Researcher: The target is a protein adenylyltransferase from Methanobrevibacter, possibly just one domain of it: MIQVSPDEMEIIINIIQKHAKNCKVLIFGSRLKGNNKKFSDLDLAFICNEGLGLKRRINLDIKFEESDLPYKVDVVDYNEASKEFKKIIDEKNKKIWDNSG

The starting binder is a nanobody: QVQLVESGGGLVQAGGSLRLSCAASGFTLSNAYVWWYRQAPGKEREWVAAIFLPYGTTWYADSVKGRFTISRDNAKNTVYLQMNSLKPEDTAVYYCNVWRVLSSGTLRTYWGQGTQVTVSA

Predicted complex (target, then binder):
């Protein structure tokens, strides 16, 4: 179950649409499992056609930090994640954005 | 002309069920979010349930989890909210809200006019 309010999702999606073109975005981690605390991190994995890349990852980190979200957003470039971390993401995730096509 | 029309509301006894519909015309429900909200008299509008249509990803407010289910019928260009085990506190006007993702990546937001749900004790 996803523990993100509509107002929070609007902020997230507006940042993603502007700064992460050609990507699919997944929620994983504690907020997917429903055992999060109110201010625990939100874990987002970005699967992009040629990778997210460092420049976009840094910019996303900045935009999420500057936003009105009540928690930190951890931005993960799926293409650069270790094989073991990819398995964690792949085992349990929810897709929330697709602008890859 | 883009339009969203909710239907399926009515009067039901506590413990009963209703199925709400959100039917879109003027565009195809495809790359979009569909949100269900409700608003009781004198209260702020609150979120109830959501679906991200490309993947069928759903999530629910804690107050309705396990009782409400969101689904869709692509052929009818419609999203449904199945409401089971209804309680008097579910009484409200229910609205669908669509965040349509255009091919440019731009979001367009549309609201329906609402459908009344009344749950008697």
């Amino acid at each position: 179950m996803i523990q993100v309010s509509p107002d929070e999702m609007e902020i997230i999606i507006n940042i993603i649409q502007k700064h992460a073109k050609n990507c699919k975005v997944l929620i994983f981690g504690s907020r997917l499992k429903g055992n999060n605390k109110k201010f625990s991190d939100l874990d987002l994995a970005f699967i992009c056609n040629e990778g997210l890349g460092l420049k976009r990852r840094i910019n996303l980190d900045i935009k999420f930090e500057e936003s009105d979200l009540p928690y930190k957003v951890d931005v993960v470039d799926y293409n650069e994640a270790s094989k073991e971390f990819k398995k964690i993401i792949d085992e349990k995730n929810k897709k929330i954005w697709d602008n890859s096509g | 002309q883009v339009q969203l029309v909710e239907s399926g509301g009515g009067l039901v006894q506590a413990g009963g069920s209703l199925r709400l519909s959100c039917a879109a015309s003027g565009f195809t429900l495809s790359n979009a979010y569909v949100w269900w909200y409700r608003q009781a008299p004198g209260k702020e509008r609150e979120w109830v349930a959501a679906i991200f249509l490309p993947y069928g990803t759903t999530w629910y407010a804690d107050s309705v989890k396990g009782r409400f289910t969101i689904s869709r019928d692509n052929a009818k260009n419609t999203v449904y909210l199945q409401m089971n085990s209804l309680k008097p506190e579910d009484t409200a006007v229910y609205y669908c809200n669509v965040w349509r993702v255009l091919s440019s990546g731009t979001l367009r937001t549309y609201w329906g006019q609402g459908t009344q749900v009344t749950v008697s004790a």

Where do they meet?

Modeller: The nanobody covers a target helix spanning P6 to Q17, the N-terminal residues before it, and a strand from K94 to D98. Numbering is sequential along each chain, with no antibody scheme. All structures and binding effects here are computed, and none is measured.

Researcher: Each candidate is compared with the parent sequence, the best design so far. What does Y33->F do in the binder's CDR1?

Modeller: Y33 rests on target I13 and hydrogen-bonds to the backbone of I96. The modelled interaction gets much weaker, and no reliable pose emerges. Phenylalanine lacks only the hydroxyl, so that bond probably anchors the binder to the strand.

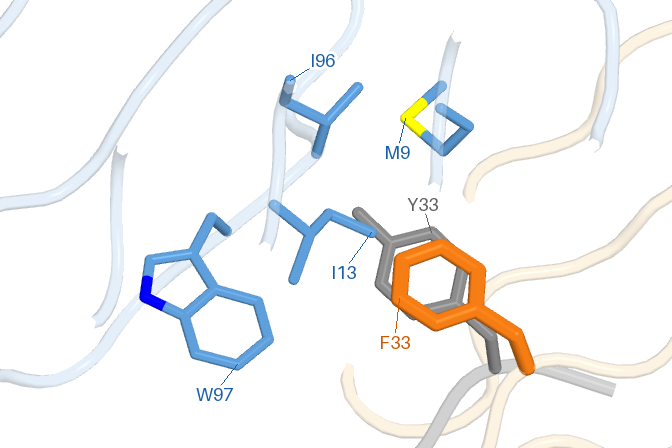
Y33->F beside target M9, I13, I96 and W97, with the old side chain gray, the new one orange and target residues blue. These views use one predicted model apiece and draw its polar contacts as dashes; the description keeps to bonds found in a majority of the models.

Researcher: What about Y55->E/L107->K?

Modeller: Y55, in CDR2, lies against target K95 and D98 and hydrogen-bonds to D98. L107, in CDR3, contacts target I13, Q17 and W97. The pair is predicted to be very harmful, leaving the placement uncertain. Glutamate may repel D98, and lysine may suit the largely nonpolar patch poorly; either could be responsible.

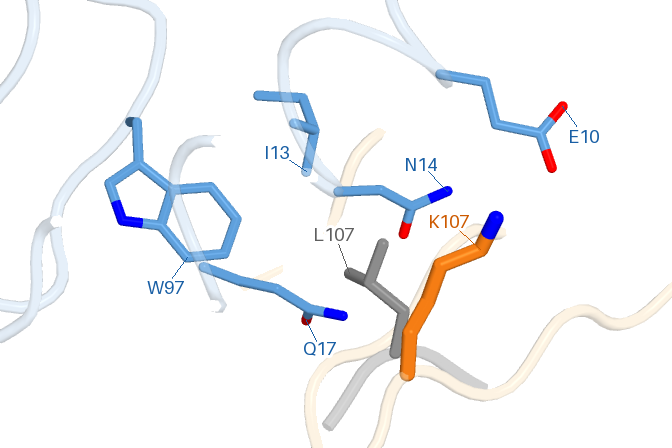
L107->K laid onto the parent's pose, near target I13, Q17 and W97.

Researcher: And W35->Q, in CDR1?

Modeller: W35 covers target P6 and M9. With glutamine the modelled interaction weakens sharply, and no dependable complex forms. A smaller, polar side chain probably cannot replace the broad ring on those hydrophobic residues.

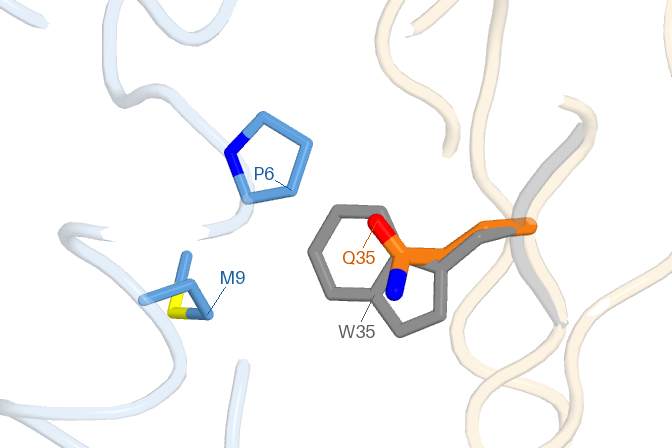
W35->Q laid onto the parent's pose, beside target P6 and M9.

Researcher: How does Y55->T/T106->S fare?

Modeller: Y55 meets target K95 and D98, while T106 in CDR3 only grazes Q17. This candidate is predicted to be harmful, and its pose is uncertain. Lost tyrosine contacts seem the likelier cause, though the two changes are not separated.

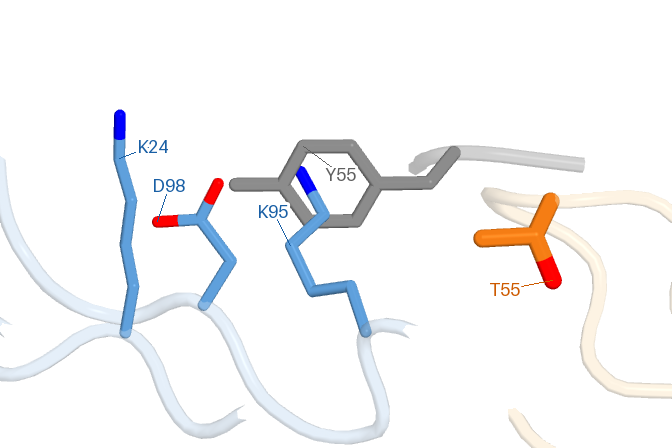
Y55->T with target K24, K95 and D98.

Researcher: What happens with L53->P?

Modeller: L53 sits in CDR2 without lasting target contact. The modelled interaction becomes far weaker, with no trustworthy pose. Contacts don't explain this, but proline restricts the backbone and, next to the binder's P54, may distort the loop.

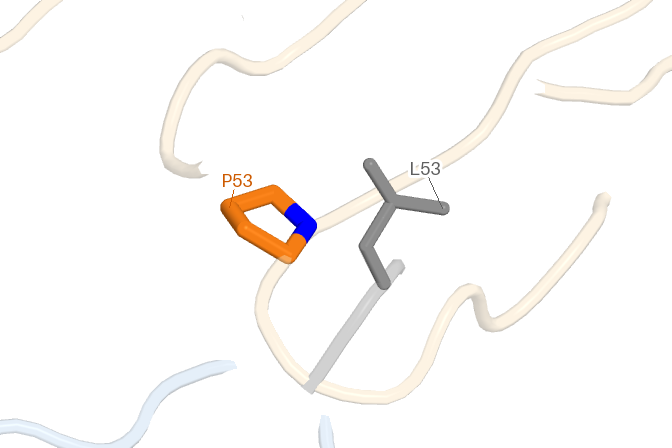
L53->P, with no target residue close enough to draw.

Researcher: And N31->R, in CDR1?

Modeller: N31 hydrogen-bonds to the backbone of target D98. Arginine is predicted to be very harmful, and the binder has no clear placement. Although its charge complements aspartate, it may be too long for this spot.

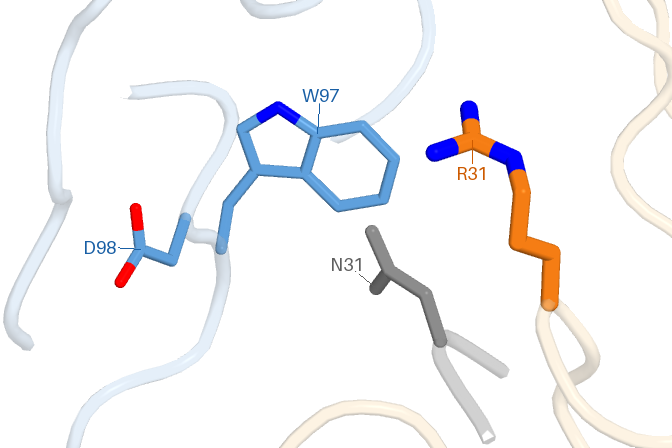
N31->R near target W97 and D98.

Researcher: What does Y55->I/L107->N give?

Modeller: Y55 lies on target K95 and D98, and L107 on I13, Q17 and W97. The modelled interaction gets weaker, with no convincing pose. Isoleucine cannot form a side-chain hydrogen bond and asparagine offers less nonpolar surface, so both may contribute.

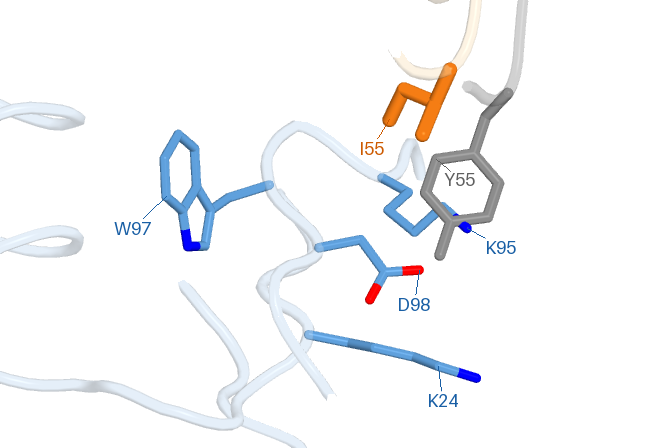
Y55->I with target K24, K95, W97 and D98.

Researcher: How about W99->L, in CDR3?

Modeller: W99 presses on M9 and E10 of the target helix. Leucine is predicted to be helpful, and this candidate becomes the parent sequence. L99 keeps those partners, but the pose shifts. Binder W35 now reaches target S5, F52 reaches M9, and Y55 reaches I96. Meanwhile binder N31 loses its bond to D98, W47 leaves P6, and F52 leaves W97. The smaller side chain may let the surfaces settle together better.

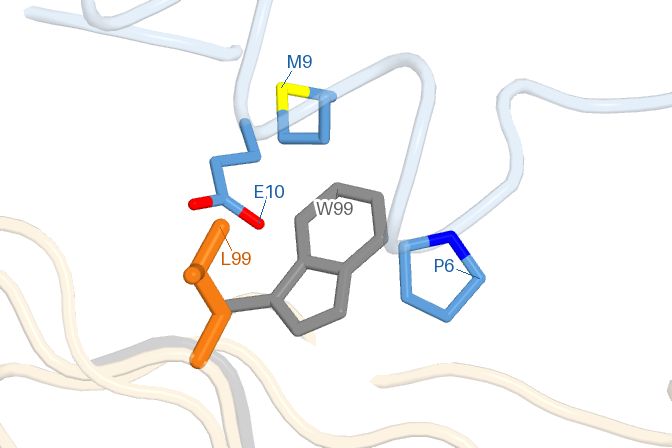
W99->L near target P6, M9 and E10, with the old binder laid onto the new pose.

Researcher: From that parent, what does Y55->N/V101->F do?

Modeller: Y55 now runs along target K95 to D98 and bonds to the D98 backbone, and V101 in CDR3 touches target W97. The modelled interaction is much weaker, and the pose cannot be trusted. Asparagine may fall short of the strand, phenylalanine may crowd W97, or both.

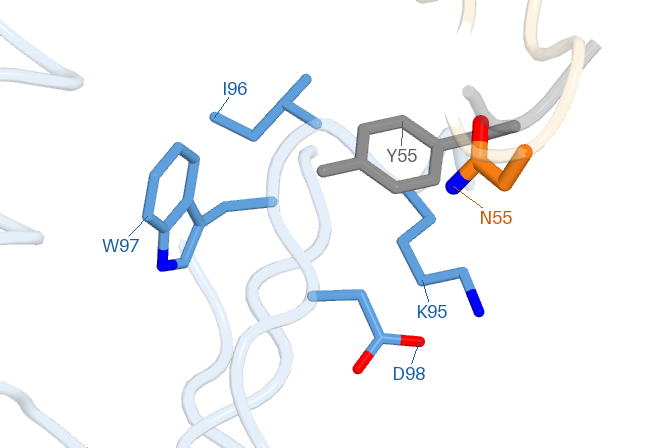
Y55->N beside target K95 to D98.

Researcher: And F52->A/T109->I?

Modeller: F52, in CDR2, contacts target M9 and I96, while T109 in CDR3 just brushes E10. Together the substitutions make the modelled interaction stronger, and both enter the parent sequence. A52 has no steady target contact, whereas I109 lies against P6, D7 and E10. Added nonpolar coverage of the helix could explain the gain, but so could relief of crowding at position 52.

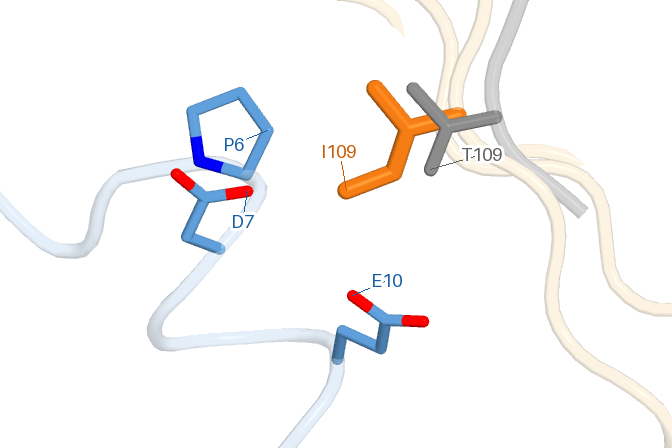
T109->I beside target P6, D7 and E10.

Researcher: What about A32->N, in CDR1?

Modeller: A32 makes no persistent contact with the target. The substitution is predicted to be harmless, with about the same result, so the parent sequence stays. Asparagine also finds no partner, which probably explains the tolerance.

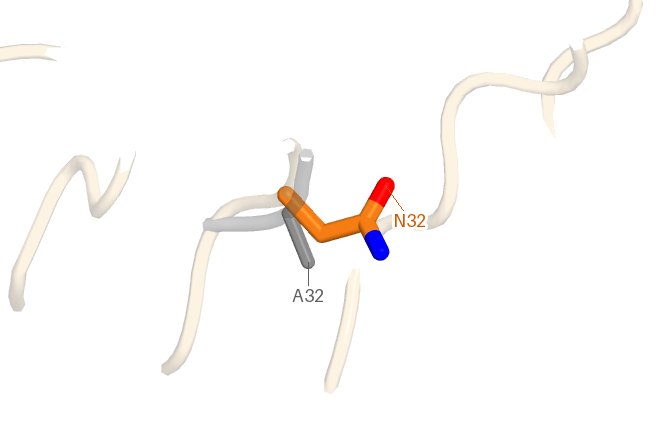
A32->N, with no target residue within drawing range.

Researcher: How does W35->H turn out?

Modeller: In this parent, W35 covers target S5, P6 and M9 and hydrogen-bonds to the V4 backbone. Histidine is predicted to be very harmful. It retains only P6, and binder V101 also loses target W97. As with glutamine, a side chain able to hydrogen-bond seems inadequate without tryptophan's size and nonpolar face.

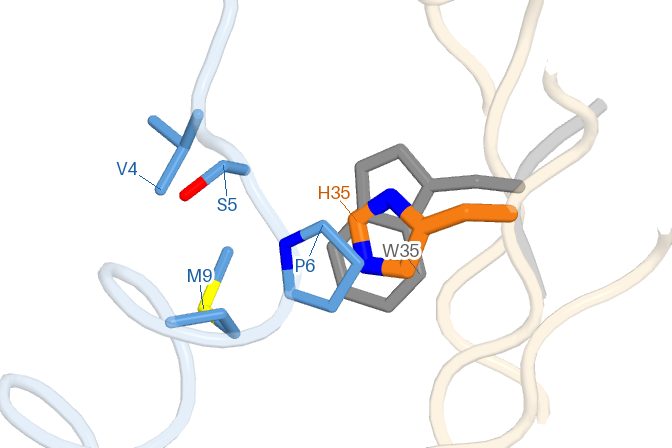
W35->H with target V4, S5, P6 and M9.

Researcher: And Y33->T/T57->I?

Modeller: Y33 contacts target M9 and I13 and bonds to the I96 backbone. T57, in CDR2, lies on target K94 and K95 and bonds to the K95 backbone. The modelled interaction weakens greatly, with no reliable pose. Threonine is probably too short to reach I96, and isoleucine has no hydroxyl, so both links to the strand may be gone.

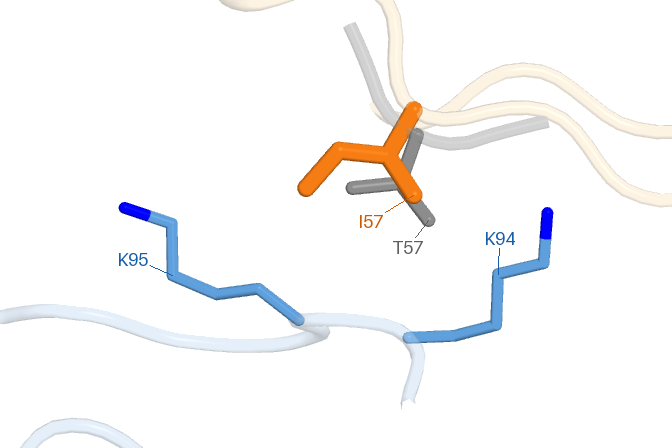
T57->I laid onto the parent's pose, beside target K94 and K95.

Researcher: What does Y55->M do alone?

Modeller: Y55 spans target K95 to D98, with its bond to the D98 backbone. Methionine is predicted to be harmful. It still touches K95, I96 and W97 but loses D98 and the bond. Hydrophobic contact apparently cannot replace a ring that also holds a hydroxyl out to the strand.

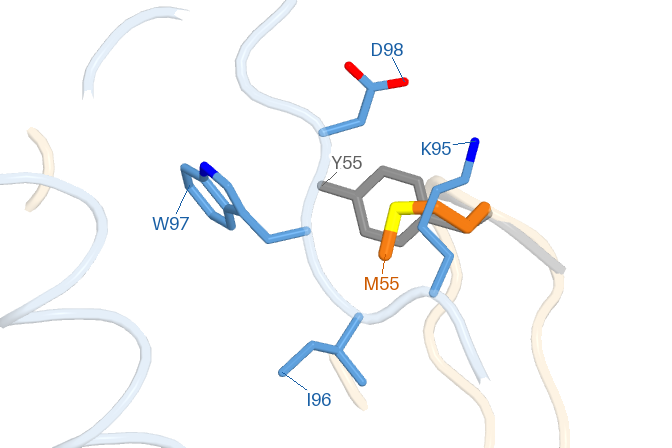
Y55->M along target K95 to D98.

Researcher: And Y55->I/V101->Q?

Modeller: Y55 has those same strand contacts, and V101 rests on target W97. Here the modelled interaction gets far weaker. I55 reaches only K95 and I96, while Q101 keeps W97 and adds a hydrogen bond to target Q17. That bond does not rescue the pair. The lost tyrosine probably matters, though glutamine may carry its own cost.

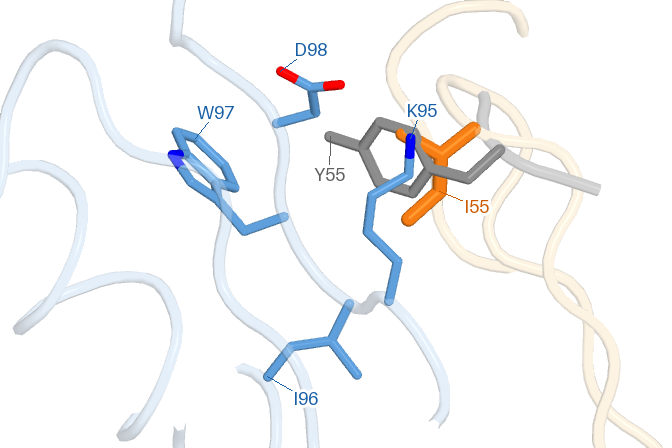
Y55->I beside target K95 to D98.

Researcher: What happens with G105->A, in CDR3?

Modeller: The backbone of G105 hydrogen-bonds to target Q17. Alanine is predicted to be harmful. The bond survives and binder W59 even gains contact with target M9, so the contacts don't account for it. The loop may need a backbone shape that glycine adopts more easily.

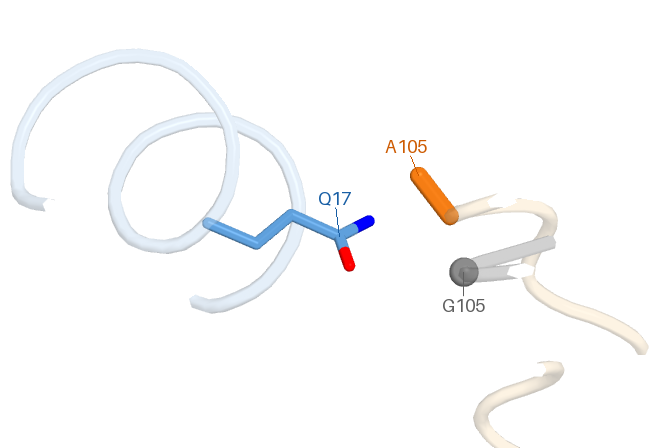
G105->A near target Q17.

Researcher: How about L53->V/P54->K?

Modeller: Neither of these CDR2 residues touches the target consistently. The modelled interaction gets stronger, and both substitutions are carried into the parent sequence. V53 stays clear of the target, and K54 only skims D98. Attraction between lysine and aspartate, or a loop relaxed by removing proline, might help. The sparse contacts don't settle it, and valine may contribute too.

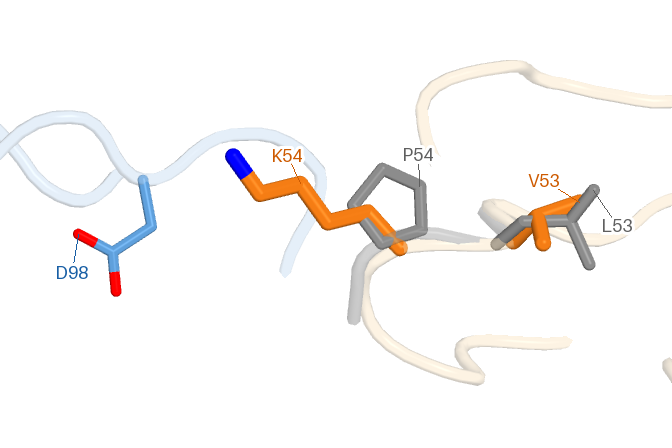
L53->V/P54->K near target D98.

Researcher: And Y33->W/G105->T?

Modeller: Y33 sits on target M9 and I13 while bonding to I96, and G105 bonds to target Q17. The combination is predicted to be very harmful. W33 keeps M9 and I13 but loses the bond, and T105 merely grazes N14 and Q17. Binder S104 takes up a backbone bond to Q17, and binder W47 and D62 gain target I2 and M1, respectively, without making up the loss. This fits a need for both the tyrosine hydroxyl and the glycine, though their shares are unknown.

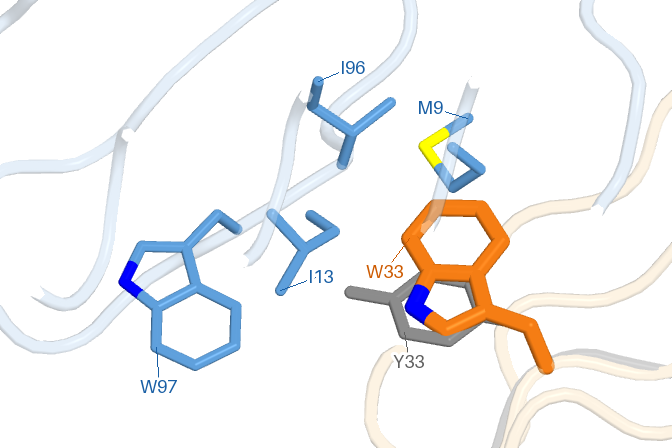
Y33->W with target M9, I13, I96 and W97.

Researcher: What does T57->Q do?

Modeller: T57 contacts target K94 and K95 and bonds to the K95 backbone. The modelled interaction is essentially unchanged, so the parent sequence keeps threonine. Glutamine preserves those contacts and the bond, suggesting that a polar group matters here more than exact shape.

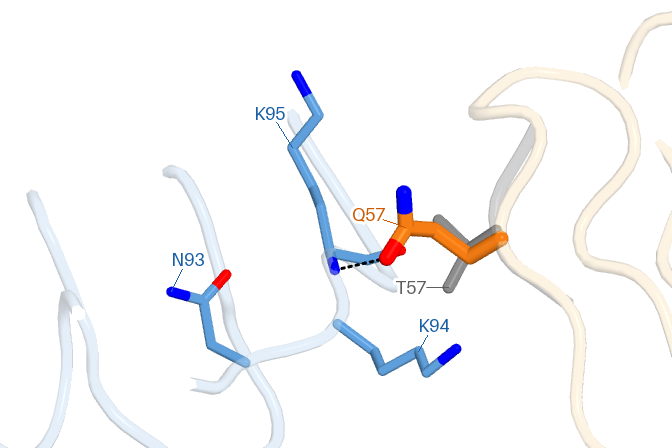
T57->Q beside target N93, K94 and K95.

Researcher: Which design is best overall?

Modeller: The one carrying F52->A/L53->V/P54->K/W99->L/T109->I. Its modelled interaction is much stronger than the starting design's, and its interface is predicted with confidence. Its sequence is: QVQLVESGGGLVQAGGSLRLSCAASGFTLSNAYVWWYRQAPGKEREWVAAIAVKYGTTWYADSVKGRFTISRDNAKNTVYLQMNSLKPEDTAVYYCNVLRVLSSGTLRIYWGQGTQVTVSA

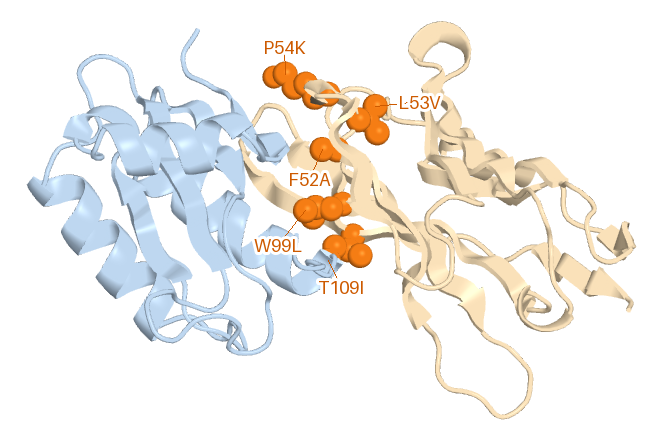
The final complex, with the target pale blue, the binder pale orange and side chains that differ from the start as orange spheres.

Researcher: So what does this target want from a binder?

Modeller: The predictions favor hydrogen bonds to the target strand's backbone, combined with nonpolar cover for the helix. On the strand, that means binder tyrosines at 33 and 55, reaching I96 and D98, and a polar residue such as threonine or glutamine at 57, reaching K95. On the helix, they favor tryptophan at binder position 35, over P6 and M9, and leucine rather than tryptophan at 99. Isoleucine at 109 with alanine at 52, and valine at 53 with lysine at 54, are supported only as pairs. Binder V101 and L107 look worth keeping, though each changes only alongside Y55.

The predictions argue against giving up either tyrosine's hydroxyl, shrinking W35, or replacing the glycine at 105 beside target Q17. In the starting design they also disfavor arginine at 31 and proline at 53, so even a residue away from the target deserves care when it may shape a binding loop.